Interviewer: The target is small ribosomal subunit protein bS6 from Sediminispirochaeta, possibly just one domain of it.

Target sequence: MRTYELTTIFKMSDEEFSKGKEFVSAELEKAGATIKSQEDKGIREFAYPIKKEKRGRYLYLETELNPAKVIDLERAFLLSDSVLKFLFVKKES

Starting minibinder sequence: SGWNFTLPGEGLMSFPEAMNMIALLAFTVDNRIKKGKMNEKQLKKLYELFERRLMHRARNLSEEEKKEVREQIQKDYEALKKLLQ

Predicted starting complex, target first:
Amino acid sequence: MRTYELTTIFKMSDEEFSKGKEFVSAELEKAGATIKSQEDKGIREFAYPIKKEKRGRYLYLETELNPAKVIDLERAFLLSDSVLKFLFVKKES
Amino acid sequence: SGWNFTLPGEGLMSFPEAMNMIALLAFTVDNRIKKGKMNEKQLKKLYELFERRLMHRARNLSEEEKKEVREQIQKDYEALKKLLQ
């Protein structure tokens, strides 16, 4: 188990943000992850449009998960219509 | 091998994709620094690894685009380093 910071970006509407957040939480739980914290960082403009969106709603998470599960999570997020973009950054111990 | 691959996917990145990923890393690291969870040595190591992996994924870009990508990475690194001071 290692600690990761995960930034996820969703479409701006409350409905899309809630749906995307539920999806991400479900995938993390399925991978056996522990969500230590999550922060709604609000709406921010992209440098360049993503999937025709100029802005997105950012959720910053701190989670503990098995590093072996990261690739499966990334695959699930890449296939999702709810997640515009994401990045895992592993915390050094 | 403390830092594994952090870039999602395996294909080549377009210039917009690379620039958005650079911004997303800077956002993520800014939040970590503000929580007091990163020092300058860790920041340098992370940015060296990120640049190497991003430039590999961006290797088909023009030389002018590659220069712009490298410059943005360095600009973000310097800005984040100032937050640590």
């Amino acid at each position: 188990m290692r600690t990761y910071e995960l930034t996820t970006i969703f479409k701006m509407s409350d409905e899309e943000f809630s749906k995307g957040k539920e999806f991400v939480s479900a995938e993390l739980e399925k991978a056996g992850a522990t969500i230590k914290s999550q922060e709604d960082k609000g709406i921010r403009e992209f440098a360049y449009p993503i999937k025709k969106e100029k802005r997105g709603r950012y959720l910053y998470l701190e989670t503990e998960l098995n590093p072996a599960k990261v690739i499966d999570l990334e695959r699930a997020f890449l296939l999702s219509d709810s997640v515009l973009k994401f990045l895992f950054v592993k915390k050094e111990s | 091998s403390g830092w594994n691959f952090t870039l999602p996917g395996e294909g080549l990145m377009s210039f917009p994709e690379a620039m958005n990923m650079i911004a997303l890393l800077a956002f993520t690291v800014d939040n970590r620094i503000k929580k007091g969870k990163m020092n300058e040595k860790q920041l340098k190591k992370l940015y060296e690894l990120f640049e190497r992996r991003l430039m590999h994924r961006a290797r088909n870009l023009s030389e002018e685009e590659k220069k712009e990508v490298r410059e943005q990475i360095q600009k973000d690194y310097e800005a984040l380093k100032k937050l640590l001071q």

Designer: None of these binders has been made or tested, so the structures and binding effects are all predictions.

Interviewer: The first trial is L25→F/Q42→E/K45→D/Q74→K. Binder L25 rests on target L87, Q42 grazes target E92, and the other two make no lasting contact. Would that be a predicted upgrade for binding?

Designer: No, more of a wash, so the starting design remains the reference for comparison. F25 still rests on target L87, and E42 forms a salt bridge with target K91. Binder M21 and T28 lose packing against target L87 and V89, which may offset the gain.

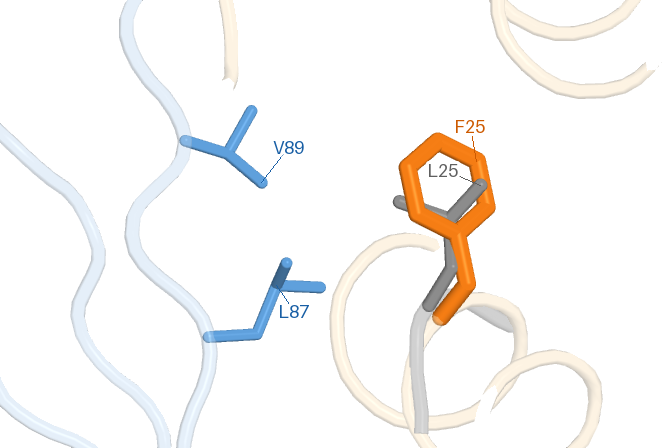
L25→F beside target L87 and V89, with the old side chain gray, the new one orange and target residues blue. Each close-up shows one of several predicted models, with close polar atoms joined by dashes; a bond that most other predictions lack is treated as absent in the text.

Interviewer: Binder G9 brushes target L78, P16 lies on target Y48, M21 on target K85 and L87, and L24 on target T7, K85, F86 and L87. What is the expected affinity change for G9→N/P16→Y/M21→Q/L24→Y?

Designer: A large decrease, and no reliable binding pose emerges. A bulky tyrosine might not fit the closely surrounded site of L24, but any of these swaps could contribute.

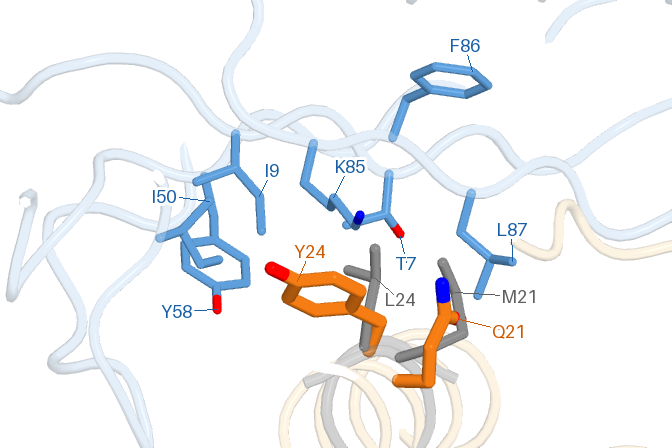
L24→Y and M21→Q near target T7, K85, F86 and L87.

Interviewer: Now F15→W/F27→L/T28→L/N31→L. F15 touches target Y48, and F27 spans target T7, K41, R44 and Y58. T28 and N31 hydrogen-bond to target T7 and K41 and pack on target V89 and Y60, respectively. Might this variant be expected to bind more poorly?

Designer: Yes, much poorer binding is expected. W15 adds a hydrogen bond to target Y48, but leucine cannot make those of T28 and N31, and L27 reaches only target R44 and Y58. This part of the target probably needs polar partners as well as broad packing.

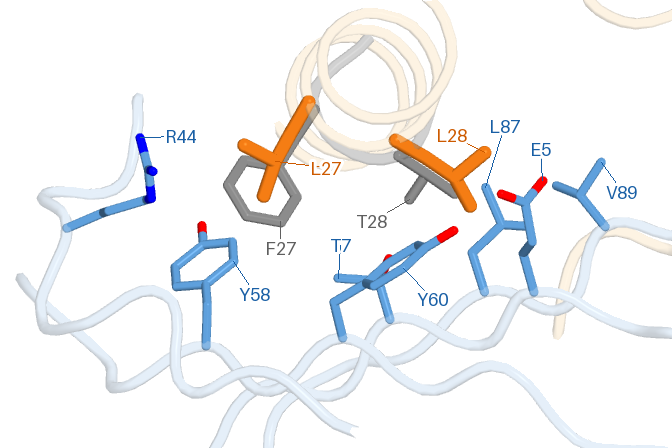
F27→L and T28→L among target T7, R44, Y58 and V89.

Interviewer: Suppose someone swaps in W3→H/P16→L/M21→F/F27→E. W3 lies against target V89, and the others make the contacts already described. Is that a predicted upgrade?

Designer: No, a large downgrade. E27 pairs with target R44 and still touches Y58, but loses T7 and K41. H3 only skims target K90, F21 gives up target L87, and L16 keeps target Y48. A salt bridge may be a poor substitute for the aromatic ring, though the other swaps cloud that reading.

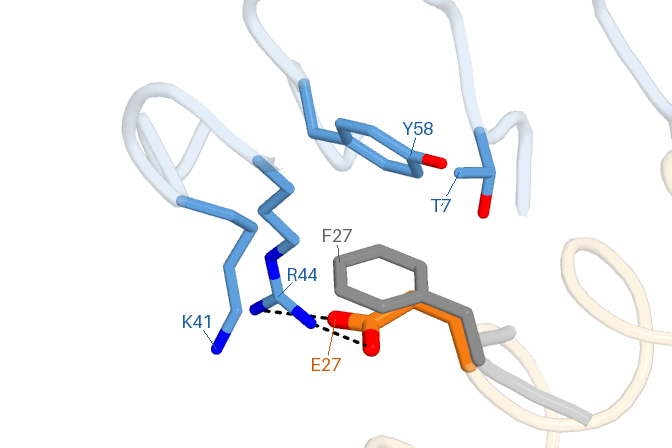
F27→E with target T7, K41, R44 and Y58.

Interviewer: Binder M19 touches target Y48. R32, K35 and K37 form salt bridges with target E5, E39 and E62, respectively, and R32 also bonds to the target's K90 backbone. How is affinity expected to change with M19→L/R32→Q/K35→F/K37→D?

Designer: It falls sharply, and the modelled complex has no dependable pose. Stripping positive charge from beside the target's glutamates, while adding a negative one, is a plausible cause.

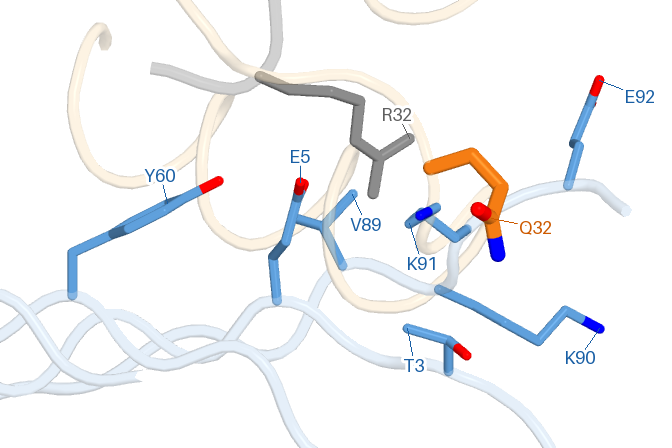
R32→Q near target E5, K90 and K91, with the variant laid onto the reference pose.

Interviewer: On the binder's first helix, N20 hydrogen-bonds to the backbone of target A47 and Y48 and packs against target Y48, I50 and K85. Might N20→E be expected to bind more poorly?

Designer: Yes, it should bind more weakly. E20 keeps the backbone bonds but stops packing on target Y48. A longer, charged side chain probably suits this target loop less well than a compact, neutral amide.

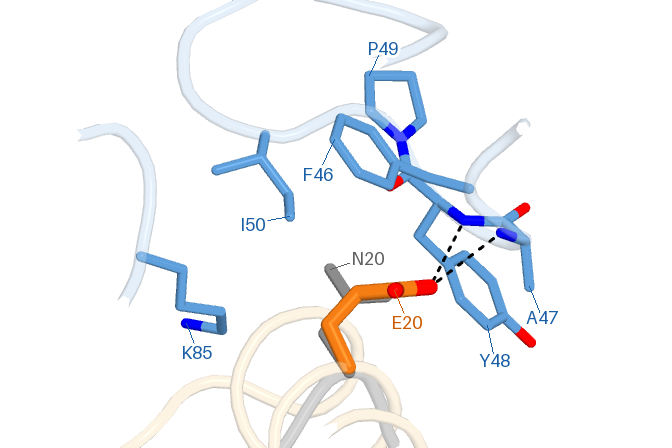
N20→E beside target A47, Y48, I50 and K85.

Interviewer: Consider W3→Y/P8→F/E17→P/L46→Y. W3 sits on target V89 and P8 on target F86, while E17 hardly reaches target K85 and L46 has no stable partner. Would the prediction be an upgrade?

Designer: No, a downgrade. F8 adds target L78, and Y46 meets target V89, K90 and E92, although Y3 only grazes target K90. Those contacts don't readily explain the loss. Proline at binder position 17 may strain the first helix.

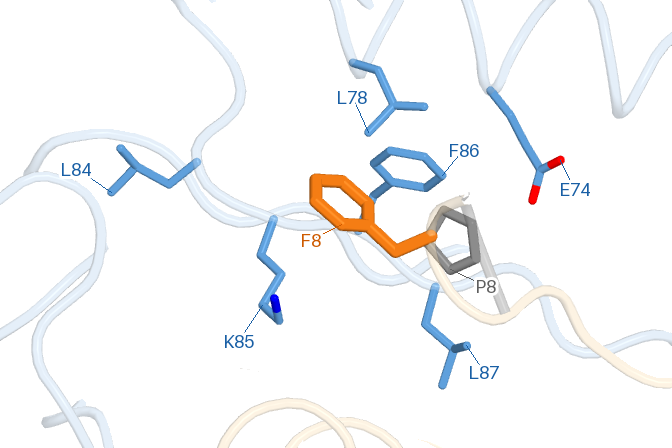
P8→F near target L78 and F86.

Interviewer: What affinity change is expected from W3→Q/R32→I/K35→R/L46→M? W3 touches target V89, R32 engages target E5, K90 and K91, K35 meets target E39 and Y60, and L46 has no regular contact.

Designer: An increase, and this becomes the reference with all four swaps. R35 bridges to both target E39 and E62. I32 packs on target E5 and V89, M46 reaches V89 too, and the Q3 backbone bonds to target K90. Wider charge pairing and nonpolar cover for V89 may outweigh the lost R32 salt bridge, but no single swap can take the credit.

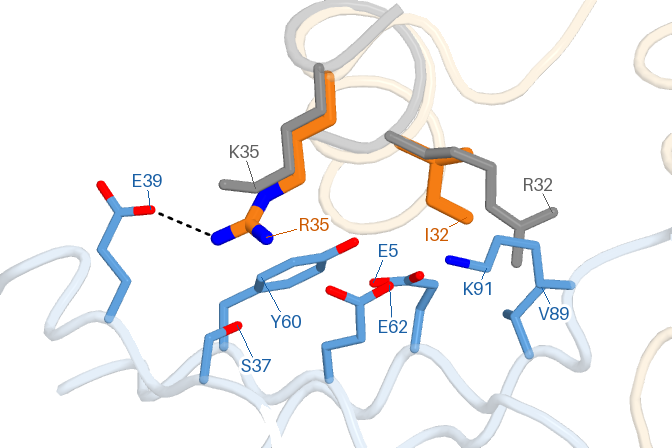
R32→I and K35→R with target E5, E39, E62 and V89.

Interviewer: Binder Q3 now contacts target K90 through its backbone. Might Q3→Y be expected to weaken binding?

Designer: No, it should bind better, and Y3 joins the reference. The ring packs on target V89 and K91. Binder G2 gains a backbone bond to target E92, and binder K37 pairs with target E5 and no longer sits close to the like-charged K91. The ring probably helps seat the binder's N-terminal loop. Y3 made little contact in the seventh trial, so its surroundings seem to matter.

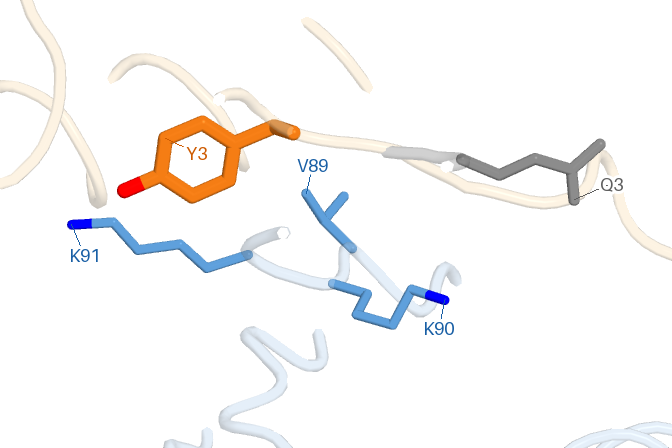
Q3→Y near target V89, K90 and K91, with the Q3 binder laid onto the variant's pose.

Interviewer: Suppose we take G2→K/G9→F/M21→V/T28→V. G2 has that backbone bond, G9 and M21 now touch the target only lightly, and T28 bonds to target T7 while packing on V89. Is an upgrade predicted?

Designer: No, a downgrade. K2 keeps the backbone bond, while F9 and V21 offer little contact. V28 still packs on target V89 but lacks the hydroxyl for target T7. That missing bond is a reasonable suspect, as it also disappeared with T28→L, though neither swap comes alone.

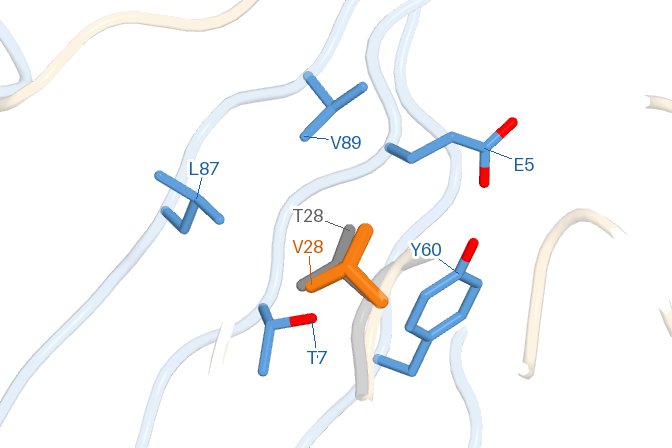
T28→V beside target T7 and V89.

Interviewer: Binder R35 pairs with target E39 and E62 and leans on target Y60. What is the expected affinity change for R35→H?

Designer: None to speak of, so R35 stays. H35 hydrogen-bonds to target E39 and keeps the Y60 packing. That seems to be enough, which suggests that arginine's salt bridges are dispensable here.

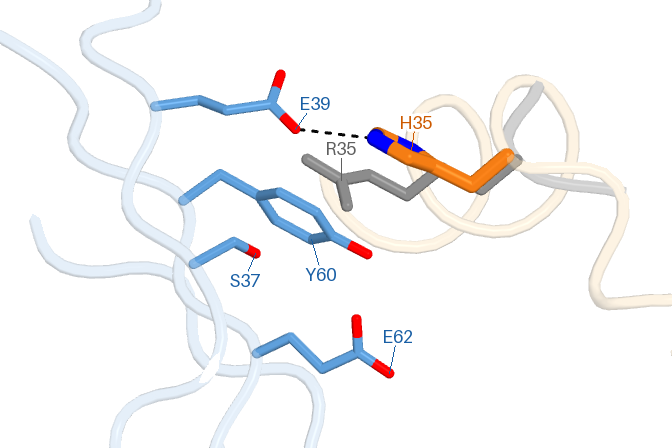
R35→H with target E39, Y60 and E62.

Interviewer: Binder F15 rests against target Y48. Would you expect F15→I to bind more poorly?

Designer: No, predicted binding is similar, and the reference keeps F15. Isoleucine also packs on target Y48, so a nonpolar side chain apparently serves without being aromatic.

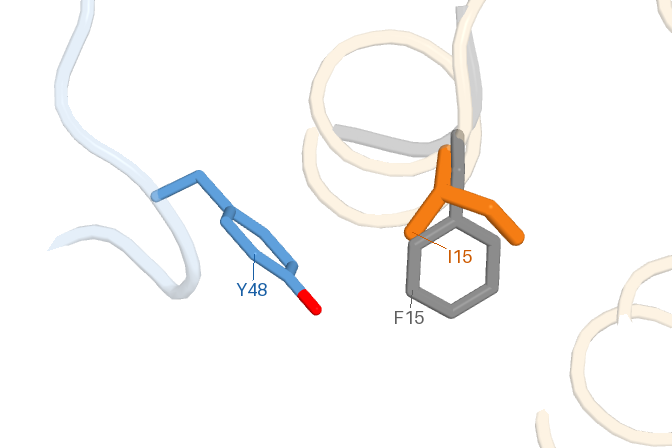
F15→I beside target Y48.

Interviewer: Suppose someone swaps in N20→Y, where asparagine bonds to the backbone of target A47 and Y48. Does the prediction show an upgrade?

Designer: No, a downgrade. Y20 retains the packing, but its backbone partners become target Y48 and P49, leaving A47 behind. As with glutamate, a larger side chain seems to match the loop less well.

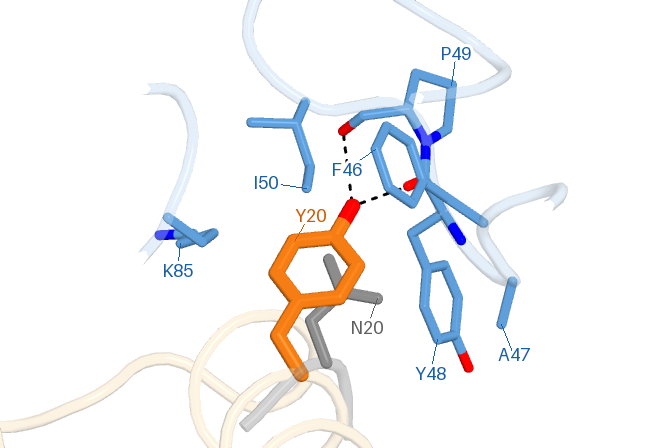
N20→Y near target A47, Y48, P49 and I50.

Interviewer: Binder N4 makes a backbone bond with target K90, and it also bonds to and packs on target E92. What should N4→D do to predicted affinity?

Designer: Hardly anything, and N4 is retained. D4 loses the bond to target E92 and puts a like charge beside it, yet keeps the packing and the backbone link. The backbone probably matters most here.

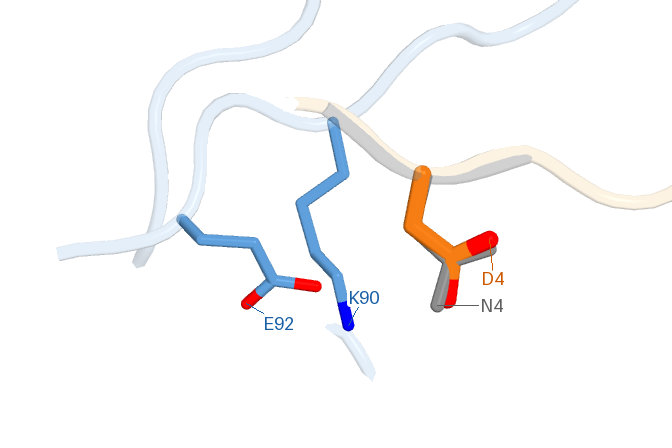
N4→D with target K90 and E92.

Interviewer: Binder G2 is linked to target E92, backbone to backbone. Might G2→A be expected to bind less well?

Designer: No, it should bind about the same, so G2 remains. Alanine makes the same bond, and there appears to be room for its methyl group.

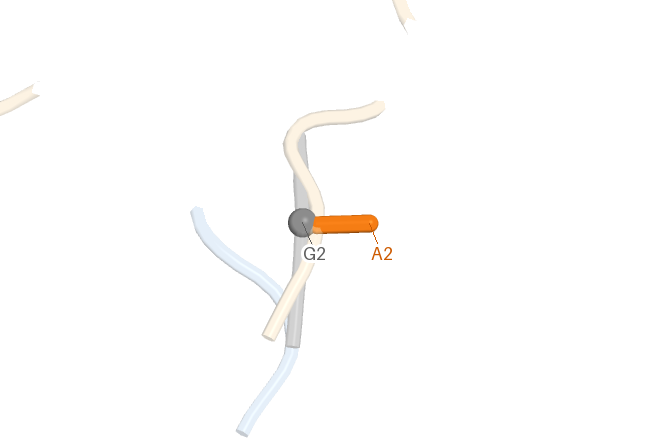
G2→A, with no target residue close enough to be drawn.

Interviewer: Take G9→Q/N20→E/I32→F/K37→L. G9 skims target L78, N20 holds the target's A47 and Y48 backbone, I32 packs on target E5, and K37 pairs with target E5 and E62. Would that be a predicted upgrade?

Designer: No, a large downgrade. E20 gains a salt bridge to target K85 but loses the backbone bonds, and L37 cannot pair with the glutamates. F32 spreads onto target Y60 and V89, while binder M46 loses V89, and Q9 finds no steady partner. N20→E is unfavorable alone, and losing the K37 charge probably compounds it.

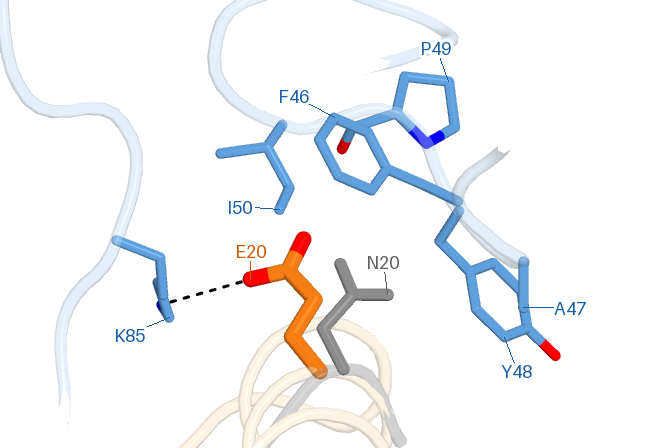
N20→E near target A47, Y48, I50 and K85.

Interviewer: What affinity change is expected for N4→Q/N20→M/L25→V/R35→T? N4 meets target K90 and E92, N20 bonds to the target loop, L25 touches target L87, and R35 engages target E39, Y60 and E62.

Designer: A decrease. Q4 keeps its backbone bond, and V25 still touches target L87. M20 packs on target F46 and I50 without bonding to the loop, and T35 has no lasting contact. Those last two changes are the likeliest causes.

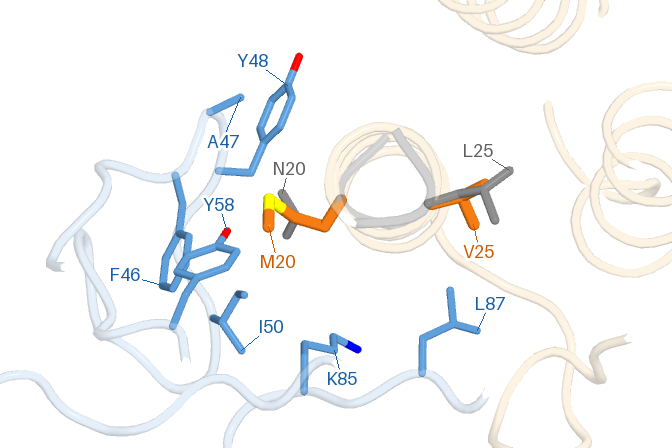
N20→M and L25→V with target F46, I50 and L87.

Interviewer: Which design comes out best overall?

Designer: The reference from the ninth trial, which differs from the start by W3→Y/R32→I/K35→R/L46→M. Its predicted binding is far better than the starting design's, and its interface is modelled with confidence.

Its sequence is: SGYNFTLPGEGLMSFPEAMNMIALLAFTVDNIIKRGKMNEKQLKKMYELFERRLMHRARNLSEEEKKEVREQIQKDYEALKKLLQ

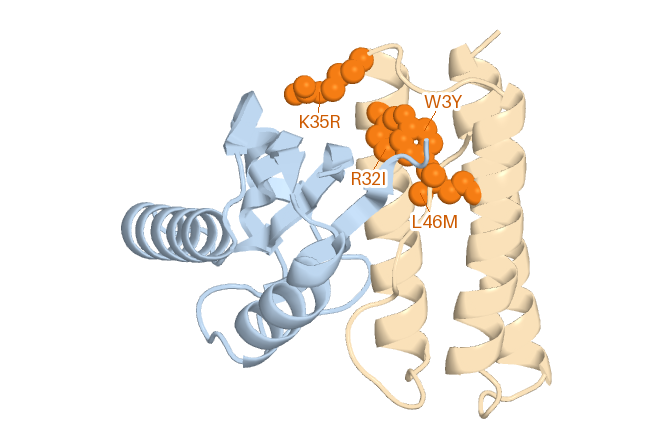
The whole final complex, with the target pale blue, the binder pale orange and side chains that differ from the start as orange spheres.

Interviewer: What does this target want from a binder?

Designer: The predictions favor a helix lying across the target's strands, with asparagine at binder position 20 to bond with the target's A47 and Y48 backbone. They also favor keeping binder L24 and F27 for broad packing, and T28 and N31 for hydrogen bonds to target T7 and K41, though that evidence comes from combined swaps.

By the target's E5, E39 and E62, they favor a positive side chain at binder position 37 and arginine or histidine at 35. Around target V89, they favor tyrosine at binder position 3, with nonpolar I32 and M46 nearby. Binder positions 2 and 4 seem to work mainly through their backbones, and 15 accepts isoleucine as well as phenylalanine.

Avoid larger replacements for binder N20, and be wary of shrinking F27, making T28 or N31 purely nonpolar, or removing the charge of K37. In these predictions, extra contacts alone do not guarantee tighter binding.